# A helical minibinder against Campylobacter PcaC

A phenylalanine on a helix of Campylobacter PcaC offered its ring to the starting design, a 79-residue minibinder. A second phenylalanine lay one turn along, with a group of charged side chains beyond it.

The target sequence: MKDTTTQENRKIKGREIQNTIFGEANITKMIESTPEDKAFINDFLSANCFGDYYTRMGLDLKTRELLTLVYLISLGGLDNQVKAHIQGNLNMGQSRKDLLNIIAALIPYIGYPKALNALNLLDDIKK

The starting binder: GDDDDDDFDGLTDAEKYARLRRLLERYEPLRERLDRDGIDDSLIAALAEAIYIAVMQGDLKGAIRIARALVAYARRLSN

Co-folded model of the target and the binder:
């Protein structure tokens, strides 16, 4: 049996989390469409982002996905990641109304331009 | 200064790619220490994803900058 602390097991766990949040078809497409010279970064994403940190400290996936979205919005300039994690939050059960209110609540902390950009990206993901 | 920018300007794409791999390798023992100590930090997850996207966009200079930030941040958390 594989040890749950190995790098390979953290990658496998991370892929399961990605499938849960984003959909298995979407994750498979992402992996299969990645050129071979960049494929190592998929393993890093799965193990070191999702496997290592999405399972820590008893926070559920919905809360983790919201925190990731907030951090990505705050970093700025990461529109593709913000859009993907907006969809991830919707998949985890956040309503569009709640996401709108959450993003608006960031304005005093991150400023209007970054929050407005995030609201525009939410609009791009209608339905 | 912007020492990171000066270093990057002198590298070929192949050298940037190797630099990024070495930074991710340097991060791994820091990750192990953070895990052992029970340190939870969702900013690390966001930085890891930002590195991923920079690589996929062909922005190896950006990926290296973010990876340096990840290593430095993980060091501060682990000390």
């Amino acid at each position: 049996m594989k040890d749950t602390t190995t790098q390979e097991n953290r990658k496998i766990k991370g892929r399961e989390i990605q499938n849960t949040i984003f959909g298995e078809a979407n994750i498979t497409k992402m992996i299969e469409s990645t050129p071979e010279d960049k494929a190592f970064i998929n393993d890093f994403l799965s193990a070191n982002c999702f496997g290592d940190y999405y399972t820590r400290m008893g926070l559920d996936l919905k809360t983790r996905e919201l925190l990731t979205l907030v951090y990505l919005i705050s970093l700025g300039g990461l529109d593709n990641q913000v859009k993907a994690h907006i969809q991830g939050n919707l998949n985890m059960g956040q309503s569009r109304k709640d996401l709108l209110n959450i993003i608006a609540a960031l304005i005093p902390y991150i400023g209007y331009p970054k929050a407005l950009n995030a609201l525009n990206l939410l609009d791009d993901i209608k339905k | 200064g912007d020492d990171d920018d000066d270093d990057f300007d002198g590298l070929t794409d192949a050298e940037k790619y190797a630099r990024l791999r070495r930074l991710l390798e340097r991060y791994e023992p820091l990750r192990e220490r953070l895990d052992r100590d029970g340190i939870d930090d969702s900013l690390i997850a966001a930085l890891a994803e930002a590195i991923y996207i920079a690589v996929m966009q062909g922005d190896l200079k950006g990926a290296i900058r973010i990876a340096r930030a990840l290593v430095a941040y993980a060091r501060r958390l682990s000390n």

Every structure here was predicted and every outcome was computed from those structures, so nothing was measured.

The binder's first helix lay over the target's F40 and F44 and reached R10, D52 and R56, while its second ran past L45, C49 and Y53. Each mutant was made from the best design so far, the template, and compared with it.

## The first helix and its neighbors

The first mutant changed E to D at position 32, where the glutamate had no lasting contact with the target. Following this mutation, the complex was predicted to be more stable, and D32 was carried forward. The aspartate made no lasting contact either, so the contacts did not explain the gain.

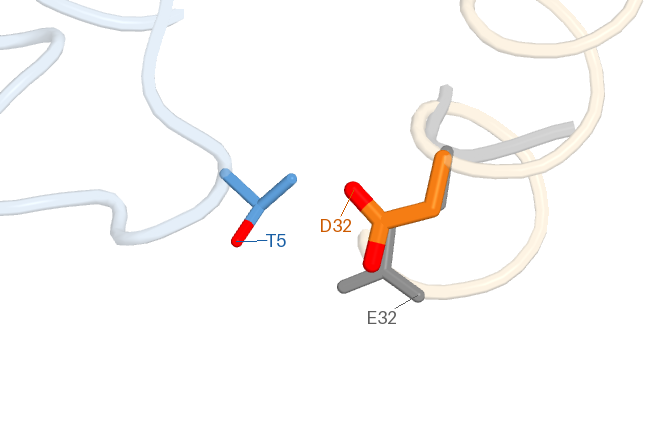
E to D at binder position 32 near target T5, with the old side chain gray, the new one orange and the target's residues blue. In every panel, a dashed line is a polar contact in that particular model; the description keeps to bonds found in a majority of the models.

Next came L to K at position 20, E to D at 49 and M to L at 56. L20 had rested on the target's F40, and M56 on its T34 and K38. E49 had lain against the target's L45, L72 and Q81 and hydrogen-bonded to H85. The mutant was predicted to bind far more loosely and was dropped. It could not be placed reliably on the target. A charge beside F40 or a shorter reach toward H85 might have been responsible, but neither was tested alone.

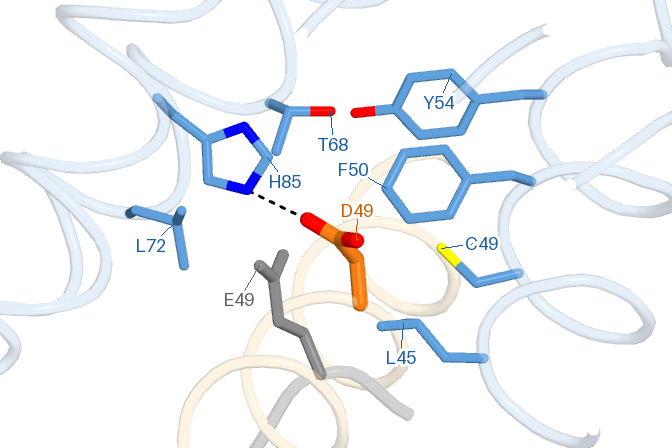
E to D at binder position 49, with target residues including L45, L72 and H85.

L to M at position 24 replaced a leucine that sat against the target's F44. This variant was a weaker binder than the template in the prediction, and the leucine stayed. No dependable binding geometry emerged. Methionine is also hydrophobic, so its greater flexibility was only a tentative explanation.

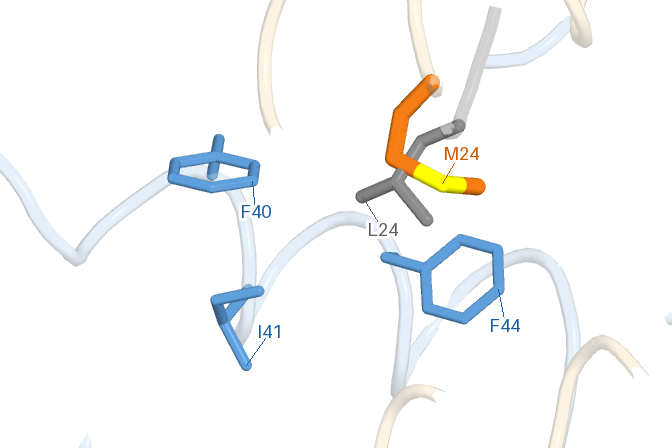
L to M at binder position 24, with target F40, I41 and F44.

R to K at position 31 was paired with A to P at 48. R31 had formed a salt bridge with the target's D52 while lying near the like charges of R10 and R56, and A48 had touched the target's F44 and C49. The pair greatly enhanced predicted affinity and became the template.

The binder shifted on the target. K31 kept the bridge to D52 and still lay against R10, although only R56 remained as a close like charge, and P48 met the target's F44 and N48. The binder's D32 now touched T6, hydrogen-bonded to the Q7 backbone and formed a salt bridge with R10, while E28 lost its own bridge to R10 and I39 its backbone hydrogen bond to R56. The new seating probably suited the charged patch better, but neither mutation could take sole credit.

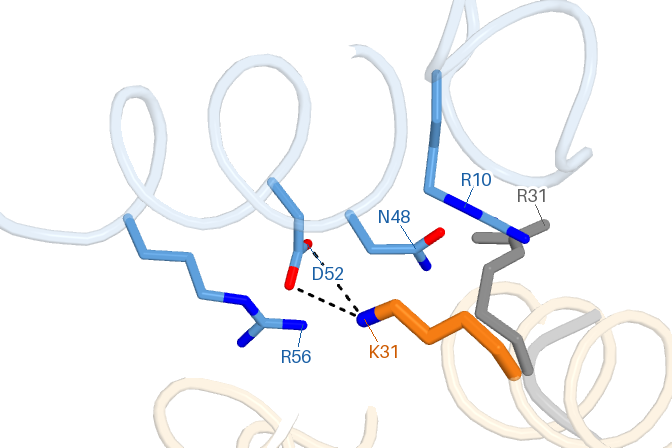
R to K at binder position 31, with the old binder laid onto the new pose beside target R10, N48, D52 and R56.

The following mutant combined R to A at position 21, which had leaned on the target's F40, with A to W at 45, which had touched its R56. As a result, predicted affinity fell steeply, and the template stood. The model found no convincing placement. Alanine may have left F40 too bare, or tryptophan may have been too bulky beside R56.

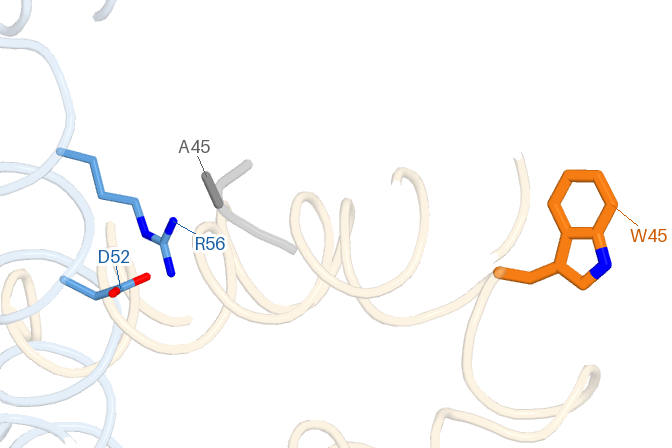
A to W at binder position 45, with the variant laid onto the earlier design's pose beside target D52 and R56.

Y to E at position 17 came with M to Q at 56. The tyrosine had covered the target's K38 and F40, and the methionine had touched its Q81. Predicted recognition of the target was far poorer, and neither was kept. Q56 added a hydrogen bond to Q81, and E17 formed a salt bridge with K38, but the glutamate left F40 and approached the target's acidic D37. The new polar contacts may have been poor compensation for lost nonpolar cover.

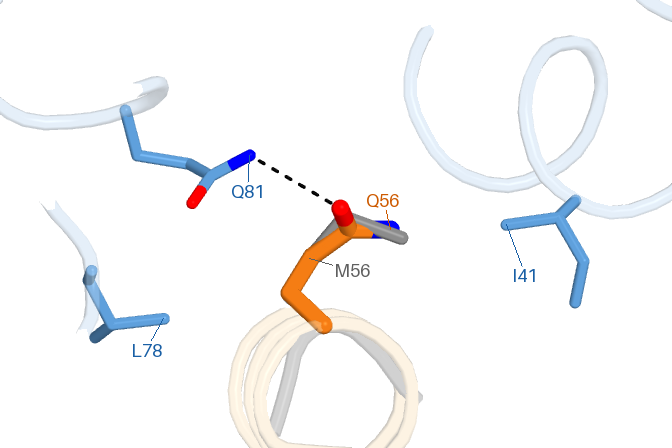
M to Q at binder position 56, with target I41, L78 and Q81.

## The charged patch and the aromatic face

R to W at position 21, on the target's F40, was tried with D to N at 32. The aspartate had touched the target's T5 and T6, hydrogen-bonded to the Q7 backbone and paired with R10. Following these mutations, the modelled complex was less stable, and both were discarded. W21 still lay on F40, and N32 still reached T6 and Q7, but a hydrogen bond replaced the salt bridge to R10. Losing that charge was a plausible cause, though the tryptophan could have contributed.

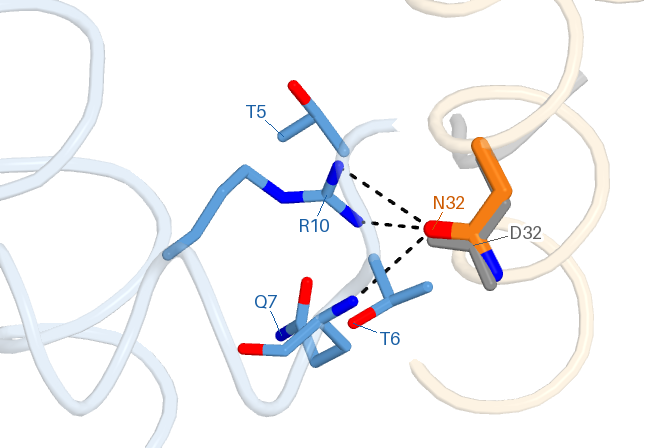
D to N at binder position 32, with target T5, T6, Q7 and R10.

L to I at position 20 and R to F at 36 altered residues resting on the target's F40 and T5, respectively. The prediction was for much looser binding, so the template was unchanged. With no trustworthy complex to inspect, the cause was uncertain. Isoleucine branches close to the backbone and may have fitted F40 badly, while phenylalanine brought an oily ring to a polar edge.

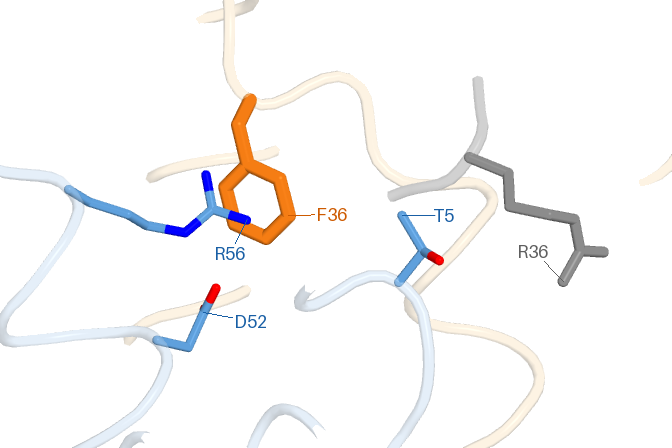
R to F at binder position 36, with the variant laid onto the earlier design's pose near target T5, D52 and R56.

K to Y at position 31 accompanied R to S at 36. The lysine had lain along the target's R10 and bridged to its D52, and the arginine had touched T5. This variant was predicted to be a far weaker binder and was set aside. Y31 hydrogen-bonded to D52 and R56 but could not form a salt bridge, and S36 only grazed T5. Either loss could have mattered.

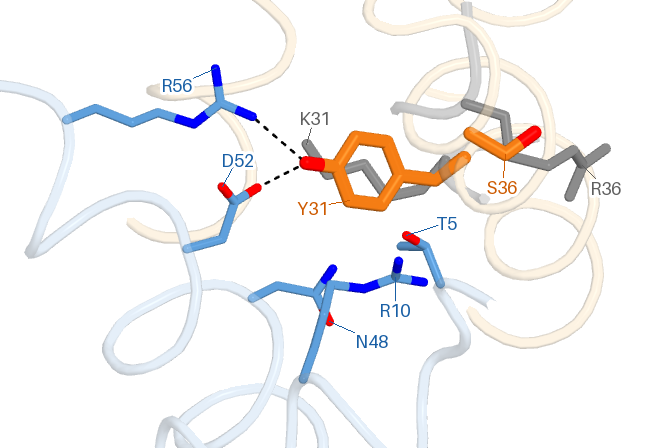
K to Y at binder position 31 and R to S at 36, with target T5, R10, N48, D52 and R56.

A to V at position 45 enlarged a side chain that touched the target's R56. The substitution was about neutral for predicted affinity, and alanine was retained. Valine reached the target's Y53 as well, suggesting room for a little more bulk but no reward for it.

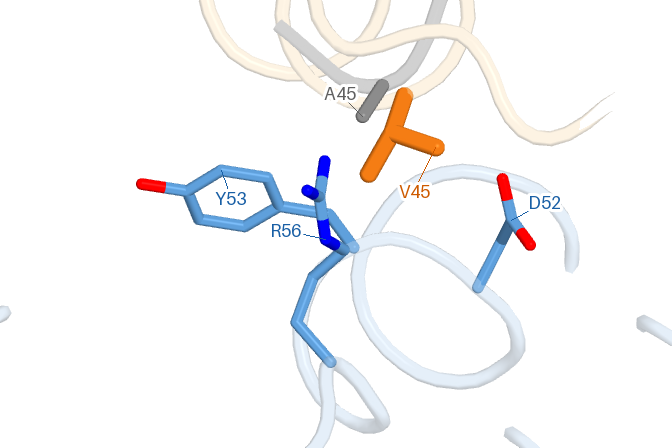
A to V at binder position 45, with target D52, Y53 and R56.

Y to W at position 17, Y to F at 27 and E to Q at 28 came together. Y17 had covered the target's K38 and F40, Y27 had brushed N48, and E28 had touched Q7. With these changes predicted affinity held, and none was adopted. The contacts persisted, and W17 also reached the target's I41. Neither the hydroxyl at 27 nor the charge at 28 appeared essential.

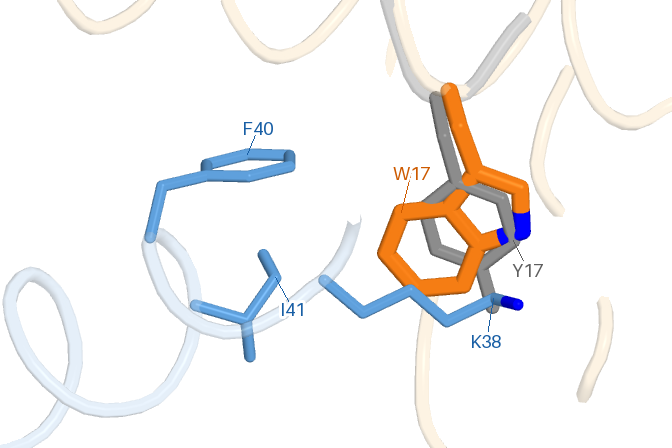
Y to W at binder position 17, with target K38, F40 and I41.

The next mutant carried L to M at position 20, K to E at 31 and R to E at 36. L20 had rested on the target's F40, K31 had paired with its D52, and R36 had touched its T5. Computed recognition was far poorer than the template's, and the mutant was rejected. M20 stayed on F40, while E36 lost touch with the target. E31 gained salt bridges to R10 and R56 and a hydrogen bond to N48, yet put a negative charge beside D52. That repulsion may have outweighed the gains, although the other mutations clouded the reading.

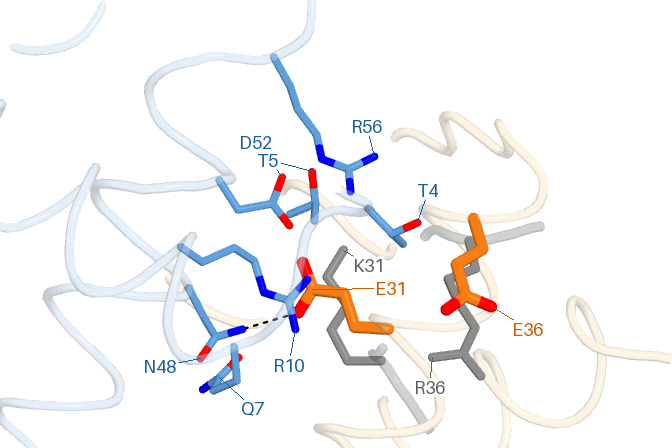
K to E at binder position 31 and R to E at 36, with target residues including T5, R10, D52 and R56.

L to Y at position 24 replaced a leucine that now spanned the target's F40 and F44. Following the mutation, the complex was predicted to be about equally stable, and leucine remained. Tyrosine touched both rings, and the binder's Y27 came onto F44. Since methionine had fared worse on an earlier template, shape or rigidity perhaps counted for more here than size.

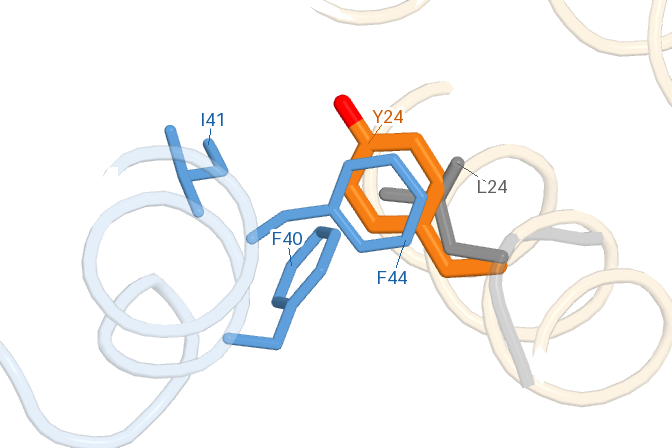
L to Y at binder position 24, with target F40, I41 and F44.

## The second helix and the edges of the site

R to K at position 21, E to P at 49 and A to R at 69 were combined. R21 had lain on the target's F40 and E49 against its C49, while A69, in the third helix, had no lasting contact. This mutant was predicted to bind more tightly and became the template. K21 stayed on F40, R69 remained clear of the target, and P49 touched the target's C49 and Y53. A compact, nonpolar ring may have suited that surface better than an acid, though no mutant isolated it.

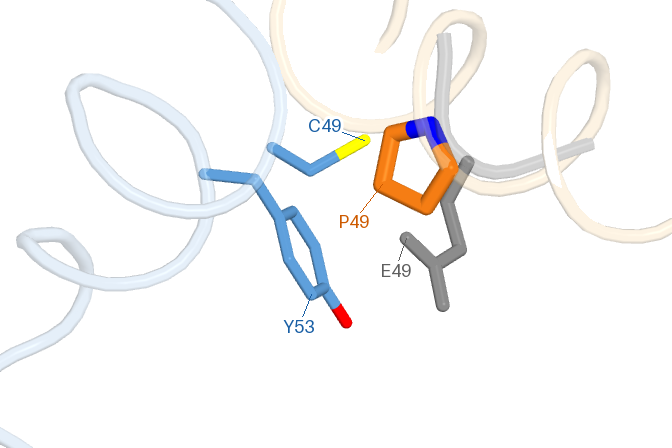
E to P at binder position 49, with target C49 and Y53.

G to I at position 38, a loop residue without a regular target contact, was paired with A to V at 45, beside the target's R56. The variant was a weaker predicted binder and was not kept. I38 stayed away from the target, and V45 touched its D52 and R56. The binder's D35 lost T5 and its bridge to R10, while E28 gained that bridge and K31 neared R10's like charge. Valine alone had been neutral on the previous template, so suspicion fell on the loss of a flexible loop glycine.

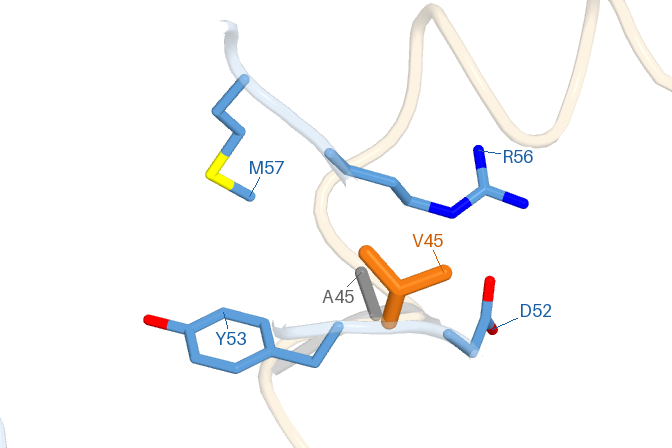
A to V at binder position 45, with target D52, Y53, R56 and M57.

Y to I at position 52 removed a ring that lay on the target's I41 and L45. The substitution left predicted affinity about the same, and tyrosine stayed. Isoleucine met the target's F44, L45 and C49, apparently trading one set of hydrophobic contacts for another.

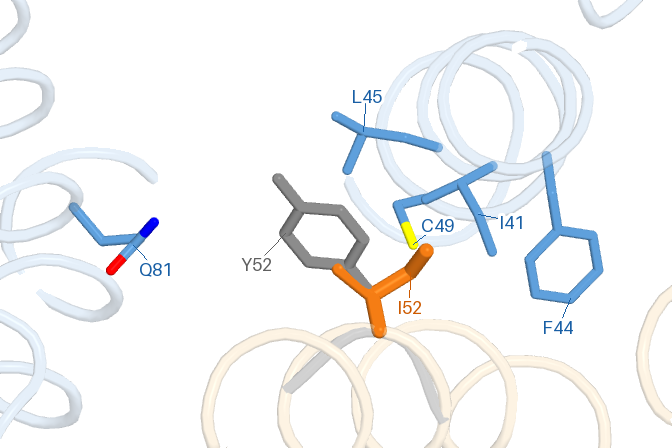
Y to I at binder position 52, with target I41, F44, L45, C49 and Q81.

I to V at position 53 shortened a side chain resting on the target's L75. Computed affinity held, and the template was unchanged. Valine only skimmed the target's L72, L75 and L78, so close packing there seemed to add little.

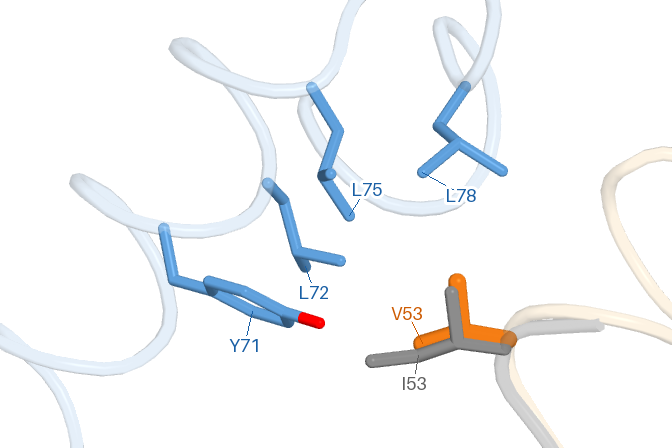
I to V at binder position 53, with target Y71, L72, L75 and L78.

Y to L at position 17 replaced a ring that touched the target's K38, F40 and I41. Predicted recognition was on a par with the template's, and tyrosine was retained. Leucine gave up I41 but kept K38 and F40, suggesting that nonpolar cover sufficed without an aromatic ring.

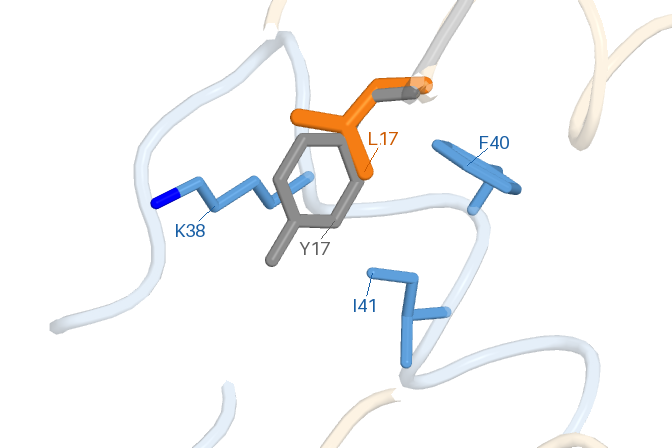
Y to L at binder position 17, with target K38, F40 and I41.

## The whole interface

The best design carried K21, K31, D32, P48, P49 and R69. It was predicted to bind far better than the start, with a confidently modelled interface.

Its sequence: GDDDDDDFDGLTDAEKYARLKRLLERYEPLKDRLDRDGIDDSLIAALPPAIYIAVMQGDLKGAIRIARRLVAYARRLSN

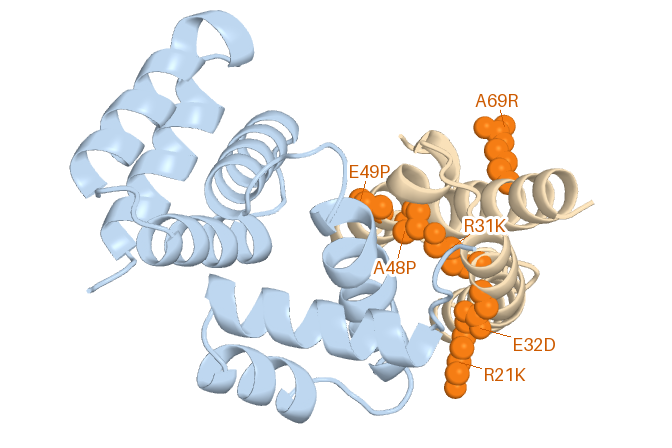
The final complex, with the target pale blue, the binder pale orange and the side chains that differ from the start as orange spheres.

The predictions favored nonpolar cover for the target's F40 and F44, supplied by binder positions 17, 20, 24, 48 and 51 and the long side chain at 21. Position 17 accepted tyrosine, tryptophan or leucine, and 24 accepted leucine or tyrosine. Every mutant that replaced L20 did worse, always alongside other changes. Along the second helix, the favored design had prolines at 48 and 49, against the target's F44, N48, C49 and Y53, while 52 and 53 tolerated smaller hydrophobic residues.

At the charged patch, the predictions favored lysine at binder position 31 for the target's D52, with aspartates at 32 and 35 for R10 and at 40 for R56. They argued against methionine at 24 and, less firmly because the mutations came in groups, against an acid at 17, losing the charge pairs at 31 or 32, tryptophan at 45, and replacing R36 or G38.